# Redesigning a binder for a DUF2147 domain-containing protein

The target is a DUF2147 domain-containing protein from Pseudomonadota.

Target sequence: MVGDTIMTMARITTVVAGMLAVAAGASAAQANLRPGAPAVIGRWANPRGTLAVQTGRCADGALCGQIVWASPQARAEARGAGLPDLVGTQLLRGYRRNKSGAWEGKVFVPDMGRTFSSRIHQSSPATLTITGCVVGTFLCKSQTWHRVA

Starting binder sequence: SKKDEVLKKLDENSAGFDPDLVRQVKAHLLAPMGFDENGNPTKGYSREQIEEIIEIVKQSKAFYSEKEIEFLVMLIKAVL

In silico complex, binder last:
């Protein structure tokens, strides 16, 4: 299964992040329509540059993120593993802001077909730290994602 | 105590483990999952919940080696 290669390198959302010329048309139209859109709204690439996620509002005003681009290699690996096309996958789900200014929600890990508890912390205008935890707040992995739009 | 037993097992078996995992285990044993700042349990896990957590950990080969998973299962049984 592609998972053997992806799993070694694809910790917590890493199966899913690459940036290639992200289609601006996958736009968070709300970010384009309002001055001062929340800084967490944008297009973000994973550390490896293999995926890009567009953050935006979803149902009930929560923060969500959808994969809008994946490298050809990442897409081929997903197909070889029998996974759905990575592009269009709702990676980040239902995040709500807590009192510390972080976002709490769920992250979907395609290789495992499961969601995990997650936090998003924006450490600068250009960086998001995304943390996913296997057991509540235990067994956590973090990645720093970088703004590309 | 179960904490001391887990720490001993960690010291004996963690050669080659991801350092981040080792750090998290040690931190978790000092600030146990499910406890408040006064050390009281904030929630209990049912037997069914513990079994589900163990199954999730066993499926976490995307994150951890087989030896790490075996250790994590033992840890969860000892702490939860």
């Amino acid at each position: 299964m592609v998972g053997d290669t992806i799993m070694t390198m694809a910790r917590i959302t890493t199966v899913v992040a690459g940036m290639l010329a992200v289609a601006a048309g996958a736009s968070a139209a709300q970010a384009n329509l309002r001055p001062g859109a929340p800084a967490v709204i944008g297009r973000w690439a994973n550390p490896r540059g293999t995926l890009a996620v567009q953050t935006g509002r979803c149902a009930d005003g929560a923060l969500c993120g959808q994969i809008v681009w994946a490298s050809p290699q990442a897409r081929a690996e997903a197909r070889g593993a029998g996974l759905p096309d990575l592009v269009g996958t709702q990676l980040l789900r239902g995040y709500r802001r807590n009192k510390s200014g972080a976002w709490e929600g769920k992250v979907f890990v395609p290789d495992m077909g499961r969601t995990f508890s997650s936090r998003i912390h924006q450490s600068s205008p250009a960086t998001l730290t995304i943390t996913g935890c296997v057991v509540g707040t235990f067994l956590c992995k973090s990645q720093t994602w970088h703004r590309v739009a | 105590s179960k904490k001391d037993e887990v720490l001993k097992k960690l010291d004996e078996n963690s050669a080659g483990f991801d350092p981040d995992l080792v750090r998290q285990v040690k931190a978790h044993l000092l600030a146990p999952m499910g406890f408040d700042e006064n050390g009281n349990p904030t929630k209990g896990y049912s037997r069914e919940q513990i079994e589900e957590i163990i199954e999730i950990v066993k499926q976490s080969k995307a994150f951890y080696s087989e030896k790490e998973i075996e250790f994590l299962v033992m840890l969860i049984k000892a702490v939860l």

Every structure and every binding outcome described here was computed by a model; none was measured in an experiment.

## 1. Alanine 62 to isoleucine, phenylalanine 63 to glycine

This mutant changed two neighbouring loop residues of the binder, and the modelled interface deteriorated, so the starting design remained the current lead. Phe63 had sat against the target's Ile12, Met112, Phe116 and Val134, while Ala62 only grazed Arg11 and Met112. With both swaps in place, the model gave no dependable placement. Glycine has no side chain to fill a greasy pocket, which probably contributed, though the isoleucine cannot be excluded.

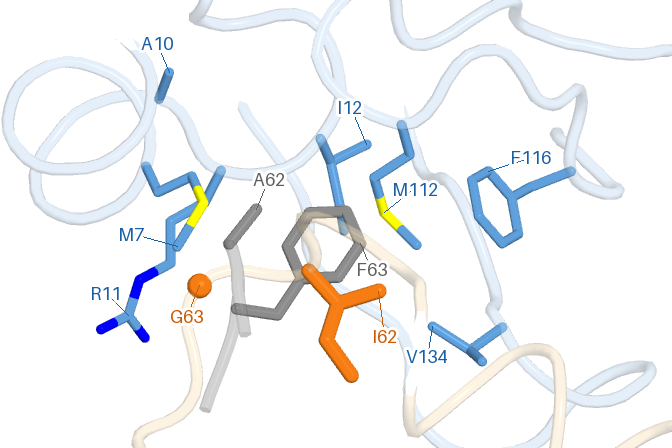
Binder swaps phenylalanine 63 to glycine and alanine 62 to isoleucine, laid onto the earlier design's pose, with the old side chains gray, the new ones orange and target residues including Ile12, Met112, Phe116 and Val134 blue. The close-ups each come from a single predicted structure, whose polar contacts are dashed; some don't hold up in repeat predictions, and the text doesn't count them.

## 2. Alanine 62 to arginine, leucine 72 to isoleucine

Together these swaps were predicted to be harmful, and the current lead stayed put. Ala62, in the loop, had only light contact with the target's Arg11 and Met112; Leu72, in helix 4, rested on the target's Leu139. Neither contact could be traced afterwards, because the binder's position became uncertain. One plausible cause is the new positive charge at 62, close to the target's own Arg11.

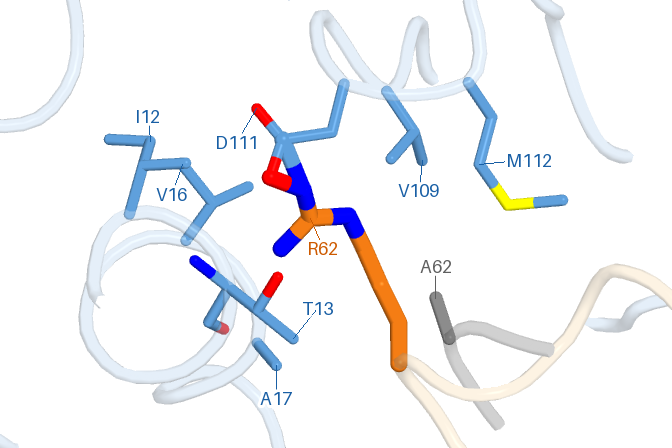
The binder swap alanine 62 to arginine, shown with target residues including Ile12, Val109, Asp111 and Met112.

## 3. Glutamate 52 to aspartate, serine 60 to leucine

Predicted affinity decreased in this mutant, which was not carried forward. In the current lead, Glu52 in helix 3 brushed the target's Arg114, and Ser60 in the following loop lightly met the target's Met112 and Val134. The new model was too unsure to show what replaced them. Aspartate keeps the negative charge, so the bulkier leucine may be the more likely problem, but the pair was never separated.

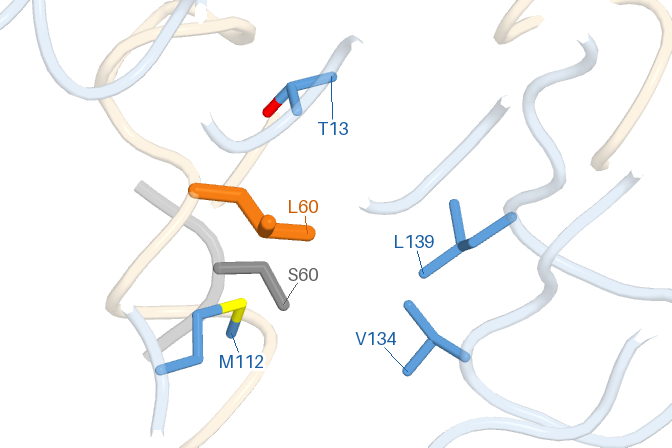
The binder swap serine 60 to leucine, with the target's Thr13, Met112, Val134 and Leu139.

## 4. Aspartate 18 to glutamate, alanine 62 to asparagine

This pair was predicted to be harmless, leaving the interface about as good as before, and the current lead was kept. The salt bridge from the binder's Asp18 to the target's Lys141 faded to a glancing contact with Glu18. Meanwhile Asn62 settled against the target's Thr13, and the binder's Ile56 picked up the target's Val134. Perhaps these gains offset the weaker charge pairing; asparagine is also uncharged, unlike the arginine tried at 62.

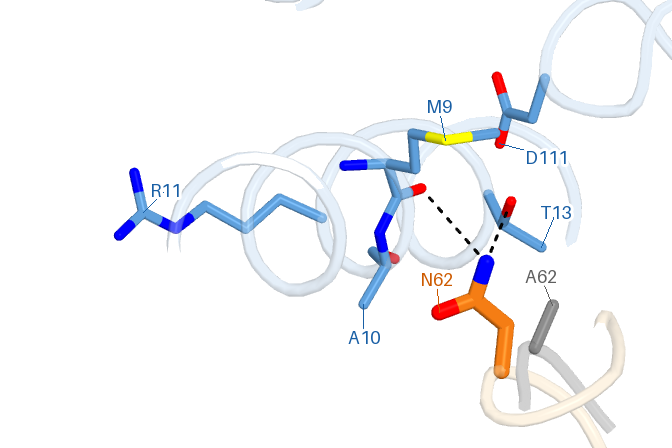
The binder swap alanine 62 to asparagine, with the old binder laid onto the new pose and target residues including Arg11, Thr13 and Asp111.

## 5. Isoleucine 56 to threonine, leucine 72 to isoleucine

Here the modelled interface improved, and this mutant became the current lead. In helix 3, Ile56 had touched the target's Arg114 and Phe116; Thr56 met the target's Val134 instead. In helix 4, Ile72 kept its predecessor's hold on the target's Leu139. The whole pose shifted, and the Asp18 salt bridge to the target's Lys141 disappeared. These contacts do not explain the gain, nor do they show which swap produced it.

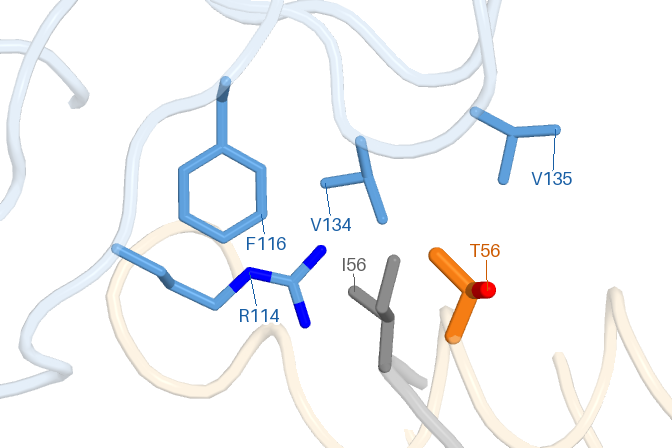
The binder swap isoleucine 56 to threonine, with the target's Arg114, Phe116, Val134 and Val135.

## 6. Histidine 28 to leucine, tyrosine 45 to tryptophan

The two swaps were predicted to be helpful together, and the current lead now carried both. His28, in helix 2, had leaned on the target's Val135 and Phe138. Leu28 gave up Val135, kept Phe138 and added Leu139, while the binder's Ala27 and Ala31 also closed on Phe138. An apolar leucine probably suits this greasy patch better than histidine does. Residue 45, in a loop, had no steady target contact before or after, so its share is unclear.

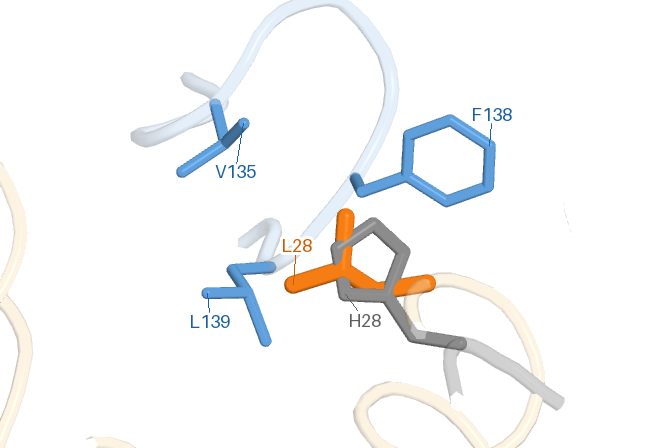
The binder swap histidine 28 to leucine, with the target's Val135, Phe138 and Leu139.

## 7. Alanine 62 to leucine, tyrosine 64 to isoleucine

This mutant was expected to hurt binding badly, and the current lead was unchanged. Ala62 had been in contact with the target's Met112. Tyr64, in the same loop, had packed against the target's Leu139 and Lys141 and hydrogen-bonded to the backbone of Leu139 and Cys140. Afterwards no reliable pose emerged. Losing the broad aromatic ring at 64 is a reasonable suspect, although the larger residue at 62 came with it.

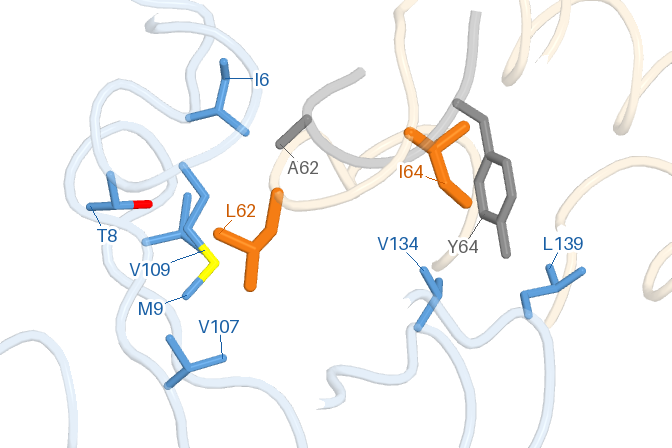
The binder swaps alanine 62 to leucine and tyrosine 64 to isoleucine, with target residues including Val109, Val134 and Leu139.

## 8. Glutamine 24 to leucine, valine 57 to tyrosine

Predicted affinity decreased sharply, so this mutant was set aside. Gln24, in helix 2, had used its side chain to hydrogen-bond to the backbone of the target's Leu139 and Cys140, while also packing against both. Val57, in helix 3, had only skimmed the target's Val134, Val135 and Leu139. The resulting pose was too uncertain to interpret. Leucine cannot make glutamine's side-chain hydrogen bonds, a likely part of the cost, but tyrosine 57 may have added to it.

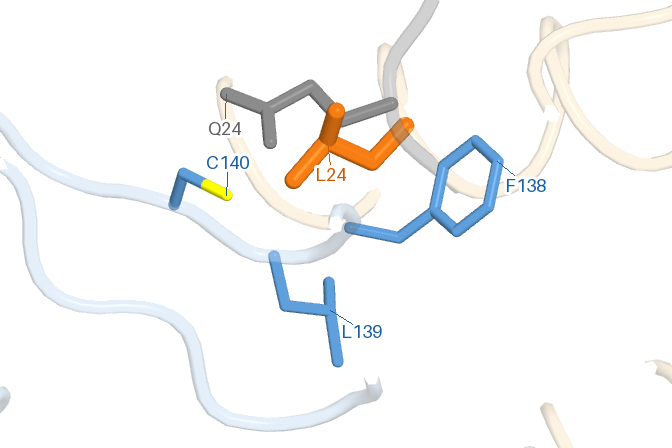
The binder swap glutamine 24 to leucine, with the target's Phe138, Leu139 and Cys140.

## 9. Glutamine 24 to methionine, isoleucine 53 to phenylalanine

The modelled interface deteriorated greatly, and again the current lead stood. Gln24 had the same role as before, bonding to the backbone of the target's Leu139 and Cys140. Ile53, in helix 3, had rested on the target's Val135. The model could not place the mutant dependably. Methionine is close to glutamine in length but lacks its hydrogen-bonding amide, which may matter here; the larger phenylalanine at 53 is a second candidate.

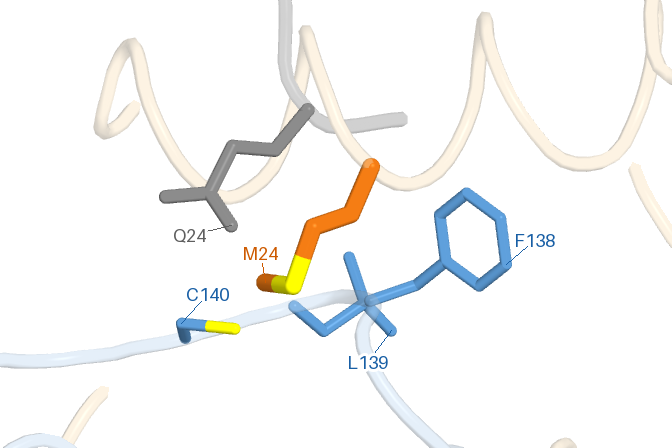
The binder swap glutamine 24 to methionine, laid onto the earlier design's pose, with the target's Phe138, Leu139 and Cys140.

## 10. Tyrosine 64 to leucine, isoleucine 72 to methionine

This combination was predicted to be severely harmful and was not kept. Leu64 held on to the target's Lys141 and reached Val134, but lost Leu139 and the backbone hydrogen bonds. Met72 packed more firmly on the target's Leu139 than Ile72 had, the binder's Met33 gained Phe138, and its Glu68 formed a salt bridge with Lys141. Ala62 and Phe63, however, both let go of the target's Met112. The missing aromatic ring at 64 may have outweighed the gains.

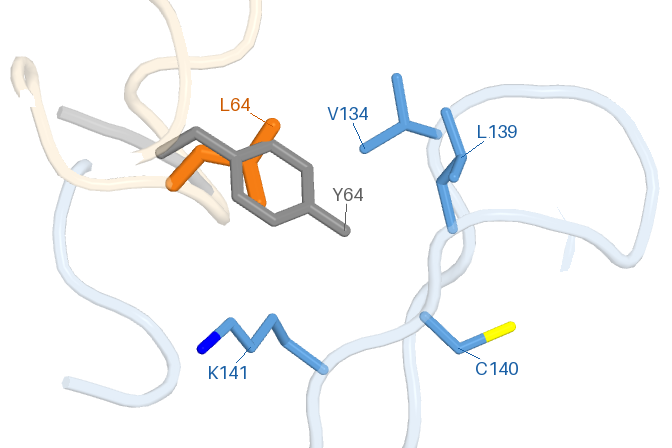
The binder swap tyrosine 64 to leucine, with the target's Val134, Leu139, Cys140 and Lys141.

## 11. Serine 60 to tryptophan, phenylalanine 63 to threonine

Both loop swaps together were expected to hurt a great deal, and the current lead did not change. Ser60 had packed on the target's Val134. Phe63 had been buried among the target's Val109, Met112, Phe116, Gly132, Val134 and Lys141. No trustworthy arrangement replaced these contacts. Threonine is far smaller than phenylalanine and probably leaves much of that surface unfilled, while tryptophan brings considerable bulk to 60.

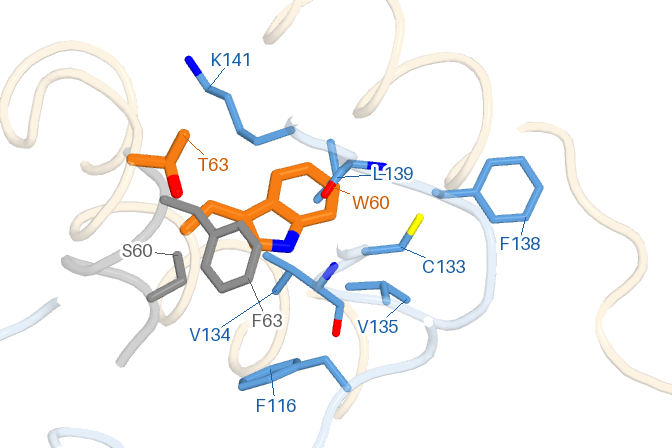
The binder swaps phenylalanine 63 to threonine and serine 60 to tryptophan, laid onto the earlier design's pose, with target residues including Phe116, Val134, Leu139 and Lys141.

## 12. Serine 60 to glutamine, lysine 61 to leucine

Predicted affinity fell heavily in this mutant, and it went no further. Ser60 had been in contact with the target's Val134, whereas its neighbour Lys61 had no steady target contact. The mutant's pose was unreliable, so the new side chains' surroundings remain unknown. Glutamine is longer than serine and may crowd this spot, but the change at 61 prevents a firm assignment.

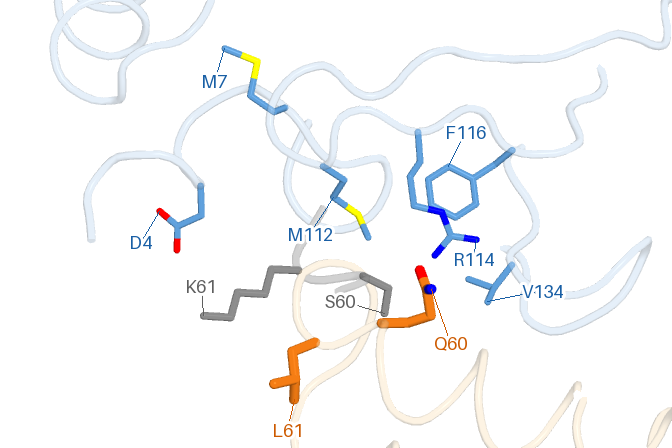
The binder swaps serine 60 to glutamine and lysine 61 to leucine, with target residues including Met112, Arg114, Phe116 and Val134.

## 13. Alanine 62 to glutamine, phenylalanine 63 to tyrosine

The modelled interface deteriorated markedly, leaving the current lead in place. Tyr63 retained only the target's Lys141 from the wide set Phe63 had touched, and Gln62 lost Met112. The damage spread: the binder's Ser60 left Val134, and Tyr64 lost Leu139 along with its backbone hydrogen bond. Thr56 did gain Phe116. Tyrosine's added hydroxyl may sit poorly in a largely apolar pocket, though glutamine 62 could also have disturbed the loop.

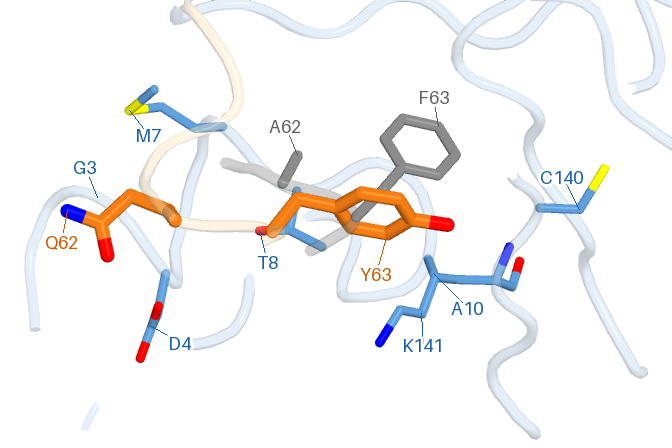
The binder swaps phenylalanine 63 to tyrosine and alanine 62 to glutamine, with target residues including Asp4, Met7, Cys140 and Lys141.

## 14. Proline 32 to methionine, serine 60 to alanine

This pair was predicted to be helpful, and the mutant became the current lead. Ala60 kept Ser60's contact with the target's Val134; a small, apolar side chain is a sensible match for valine. Residue 32, in helix 2, had no steady target contact either way. Elsewhere, the binder's Trp45 now packed on the target's Val135 and Phe138, while Thr56 lost Val134. Which swap brought the tryptophan into play cannot be told.

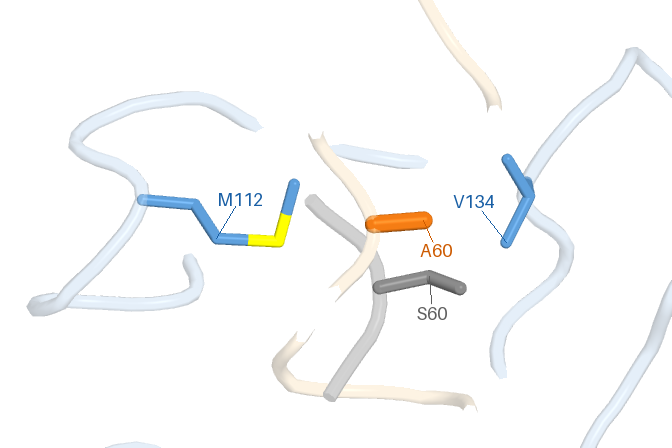
The binder swap serine 60 to alanine, with the target's Met112 and Val134.

## 15. Aspartate 11 to glutamate, isoleucine 53 to alanine

Neither gain nor loss was predicted, and the current lead was retained. Residue 11, in helix 1, lay away from the target in both versions and kept its negative charge. Ala53 still packed on the target's Val135, as Ile53 had, and Thr56 regained Val134. The smaller apolar side chain at 53 seems to be enough to preserve that contact.

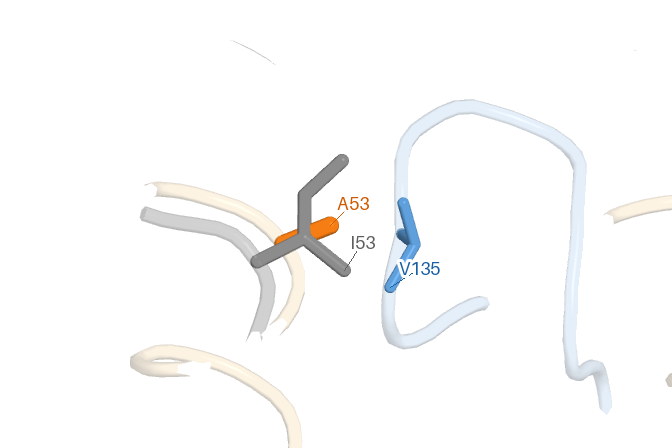
The binder swap isoleucine 53 to alanine in the mutant that also carries aspartate 11 to glutamate, with the target's Val135.

## 16. Glutamine 24 to methionine, glutamine 59 to tyrosine

This mutant was predicted to be harmful, and the current lead held. Met24 still packed on the target's Leu139, but the side-chain hydrogen bonds to the backbone of Leu139 and Cys140 were gone. Tyr59, at the end of helix 3, kept a faint touch on Met112 and lost the one on Arg114. Ile72 gained Leu139, evidently without compensating. The lost hydrogen bonding at 24 is the clearest candidate cause.

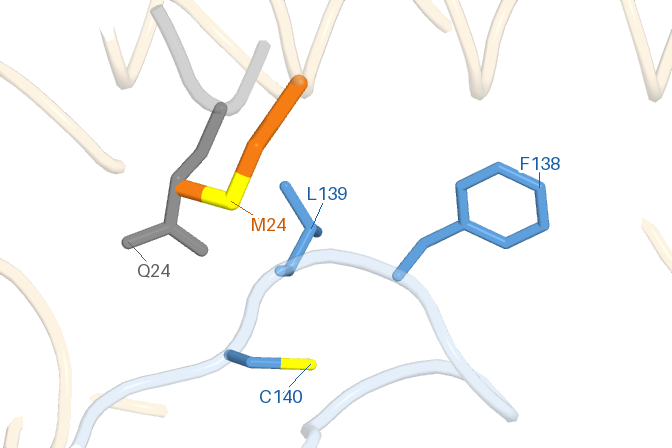
The binder swap glutamine 24 to methionine in the mutant that also carries glutamine 59 to tyrosine, with the target's Phe138, Leu139 and Cys140.

## 17. Glutamine 24 to methionine, phenylalanine 63 to tyrosine

Combined, these swaps were expected to hurt badly, so the current lead remained. Met24 packed on the target's Leu139 and Cys140 but formed no hydrogen bonds with them. Tyr63 stayed near Phe116, Gly132, Val134 and Lys141, losing Val109 and Met112. Much of the packing therefore survived, suggesting that the lost polar pairing at 24, the extra hydroxyl at 63, or both carried the penalty.

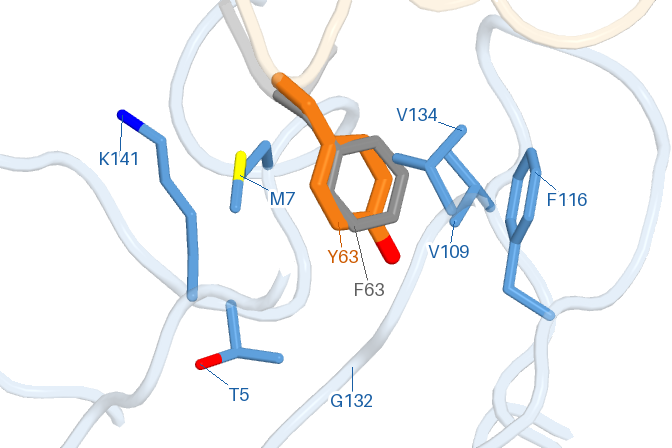
The binder swap phenylalanine 63 to tyrosine, with target residues including Val109, Phe116, Val134 and Lys141.

## 18. Glutamate 5 to arginine, isoleucine 53 to alanine

Predicted affinity was essentially unchanged, and the current lead was not replaced. Residue 5, in helix 1, had no steady contact with the target before or after, even though its charge was reversed. Ala53 once more kept the target's Val135. Distance from the target probably explains the indifference at 5.

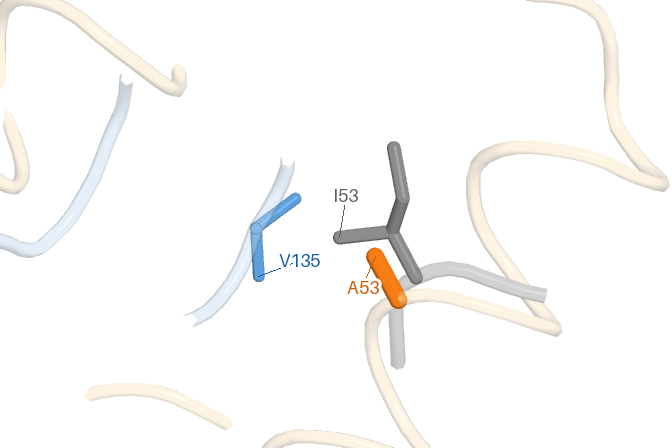
The binder swap isoleucine 53 to alanine in the mutant that also carries glutamate 5 to arginine, with the target's Val135.

## 19. Glutamine 59 to lysine, tyrosine 64 to phenylalanine

These swaps were predicted to be harmless together, and the current lead was kept. Phe64 lost the hydrogen bond to the backbone of the target's Leu139 but still packed on Leu139 and Lys141. Lys59 brushed Met112 and no longer touched Arg114, while Ala62 lost Met112. Retaining an aromatic ring at 64 appears to matter more than retaining the hydroxyl.

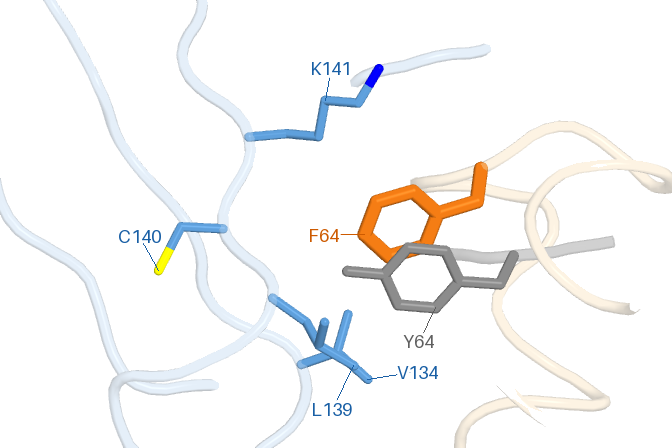
The binder swap tyrosine 64 to phenylalanine, with the target's Val134, Leu139, Cys140 and Lys141.

## The best design

The best design was the mutant carrying proline 32 to methionine and serine 60 to alanine, on top of the earlier swaps at 28, 45, 56 and 72. Its predicted binding was far better than the starting design's, and the model placed it with confidence.

Best binder sequence: SKKDEVLKKLDENSAGFDPDLVRQVKALLLAMMGFDENGNPTKGWSREQIEEIIETVKQAKAFYSEKEIEFIVMLIKAVL

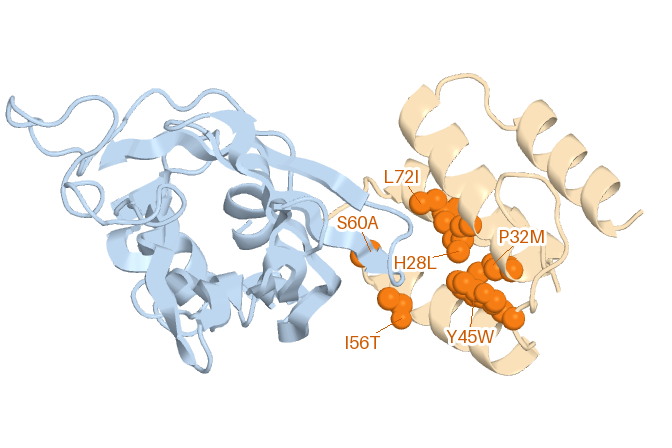
The whole complex of the best design, with the target pale blue, the binder pale orange and the side chains that differ from the start as orange spheres.

## What this target wants from a binder

The predictions favor an apolar, partly aromatic surface with a few well-placed polar groups. Phe63 is the broadest anchor, reaching the target's Val109, Met112, Phe116, Gly132, Val134 and Lys141. Glycine, threonine and tyrosine there all accompanied losses, so phenylalanine is the safest choice, although it was never tested alone. Position 64 favors an aromatic ring against Leu139 and Lys141: phenylalanine was tolerated, while isoleucine and leucine appeared in poor mutants.

Position 24 favors glutamine, whose side chain bonds to the target's backbone at Leu139 and Cys140. Every mutant with leucine or methionine there was predicted to be worse, always alongside another swap. Position 28 seems to suit leucine against Phe138 and Leu139, and tryptophan 45 can join that patch; their separate contributions are unknown.

Near Val134, position 60 favors something small. Alanine came with a gain, whereas leucine, glutamine and tryptophan came with losses. Position 62 is also best kept small: asparagine was tolerated, but isoleucine, leucine, arginine and glutamine all appeared in losing pairs. Position 53 needs only a modest apolar side chain against Val135, since alanine did as well as isoleucine.

The salt bridge to Lys141 looks dispensable, as the design improved after losing it. What the predictions warn against is giving up the ring at 63 or 64, replacing glutamine 24 with a purely greasy side chain, or crowding the loop at 60 and 62. The benefits seen with the swaps at 32, 56 and 72 remain unexplained by direct contacts, and are better treated as observations than as rules.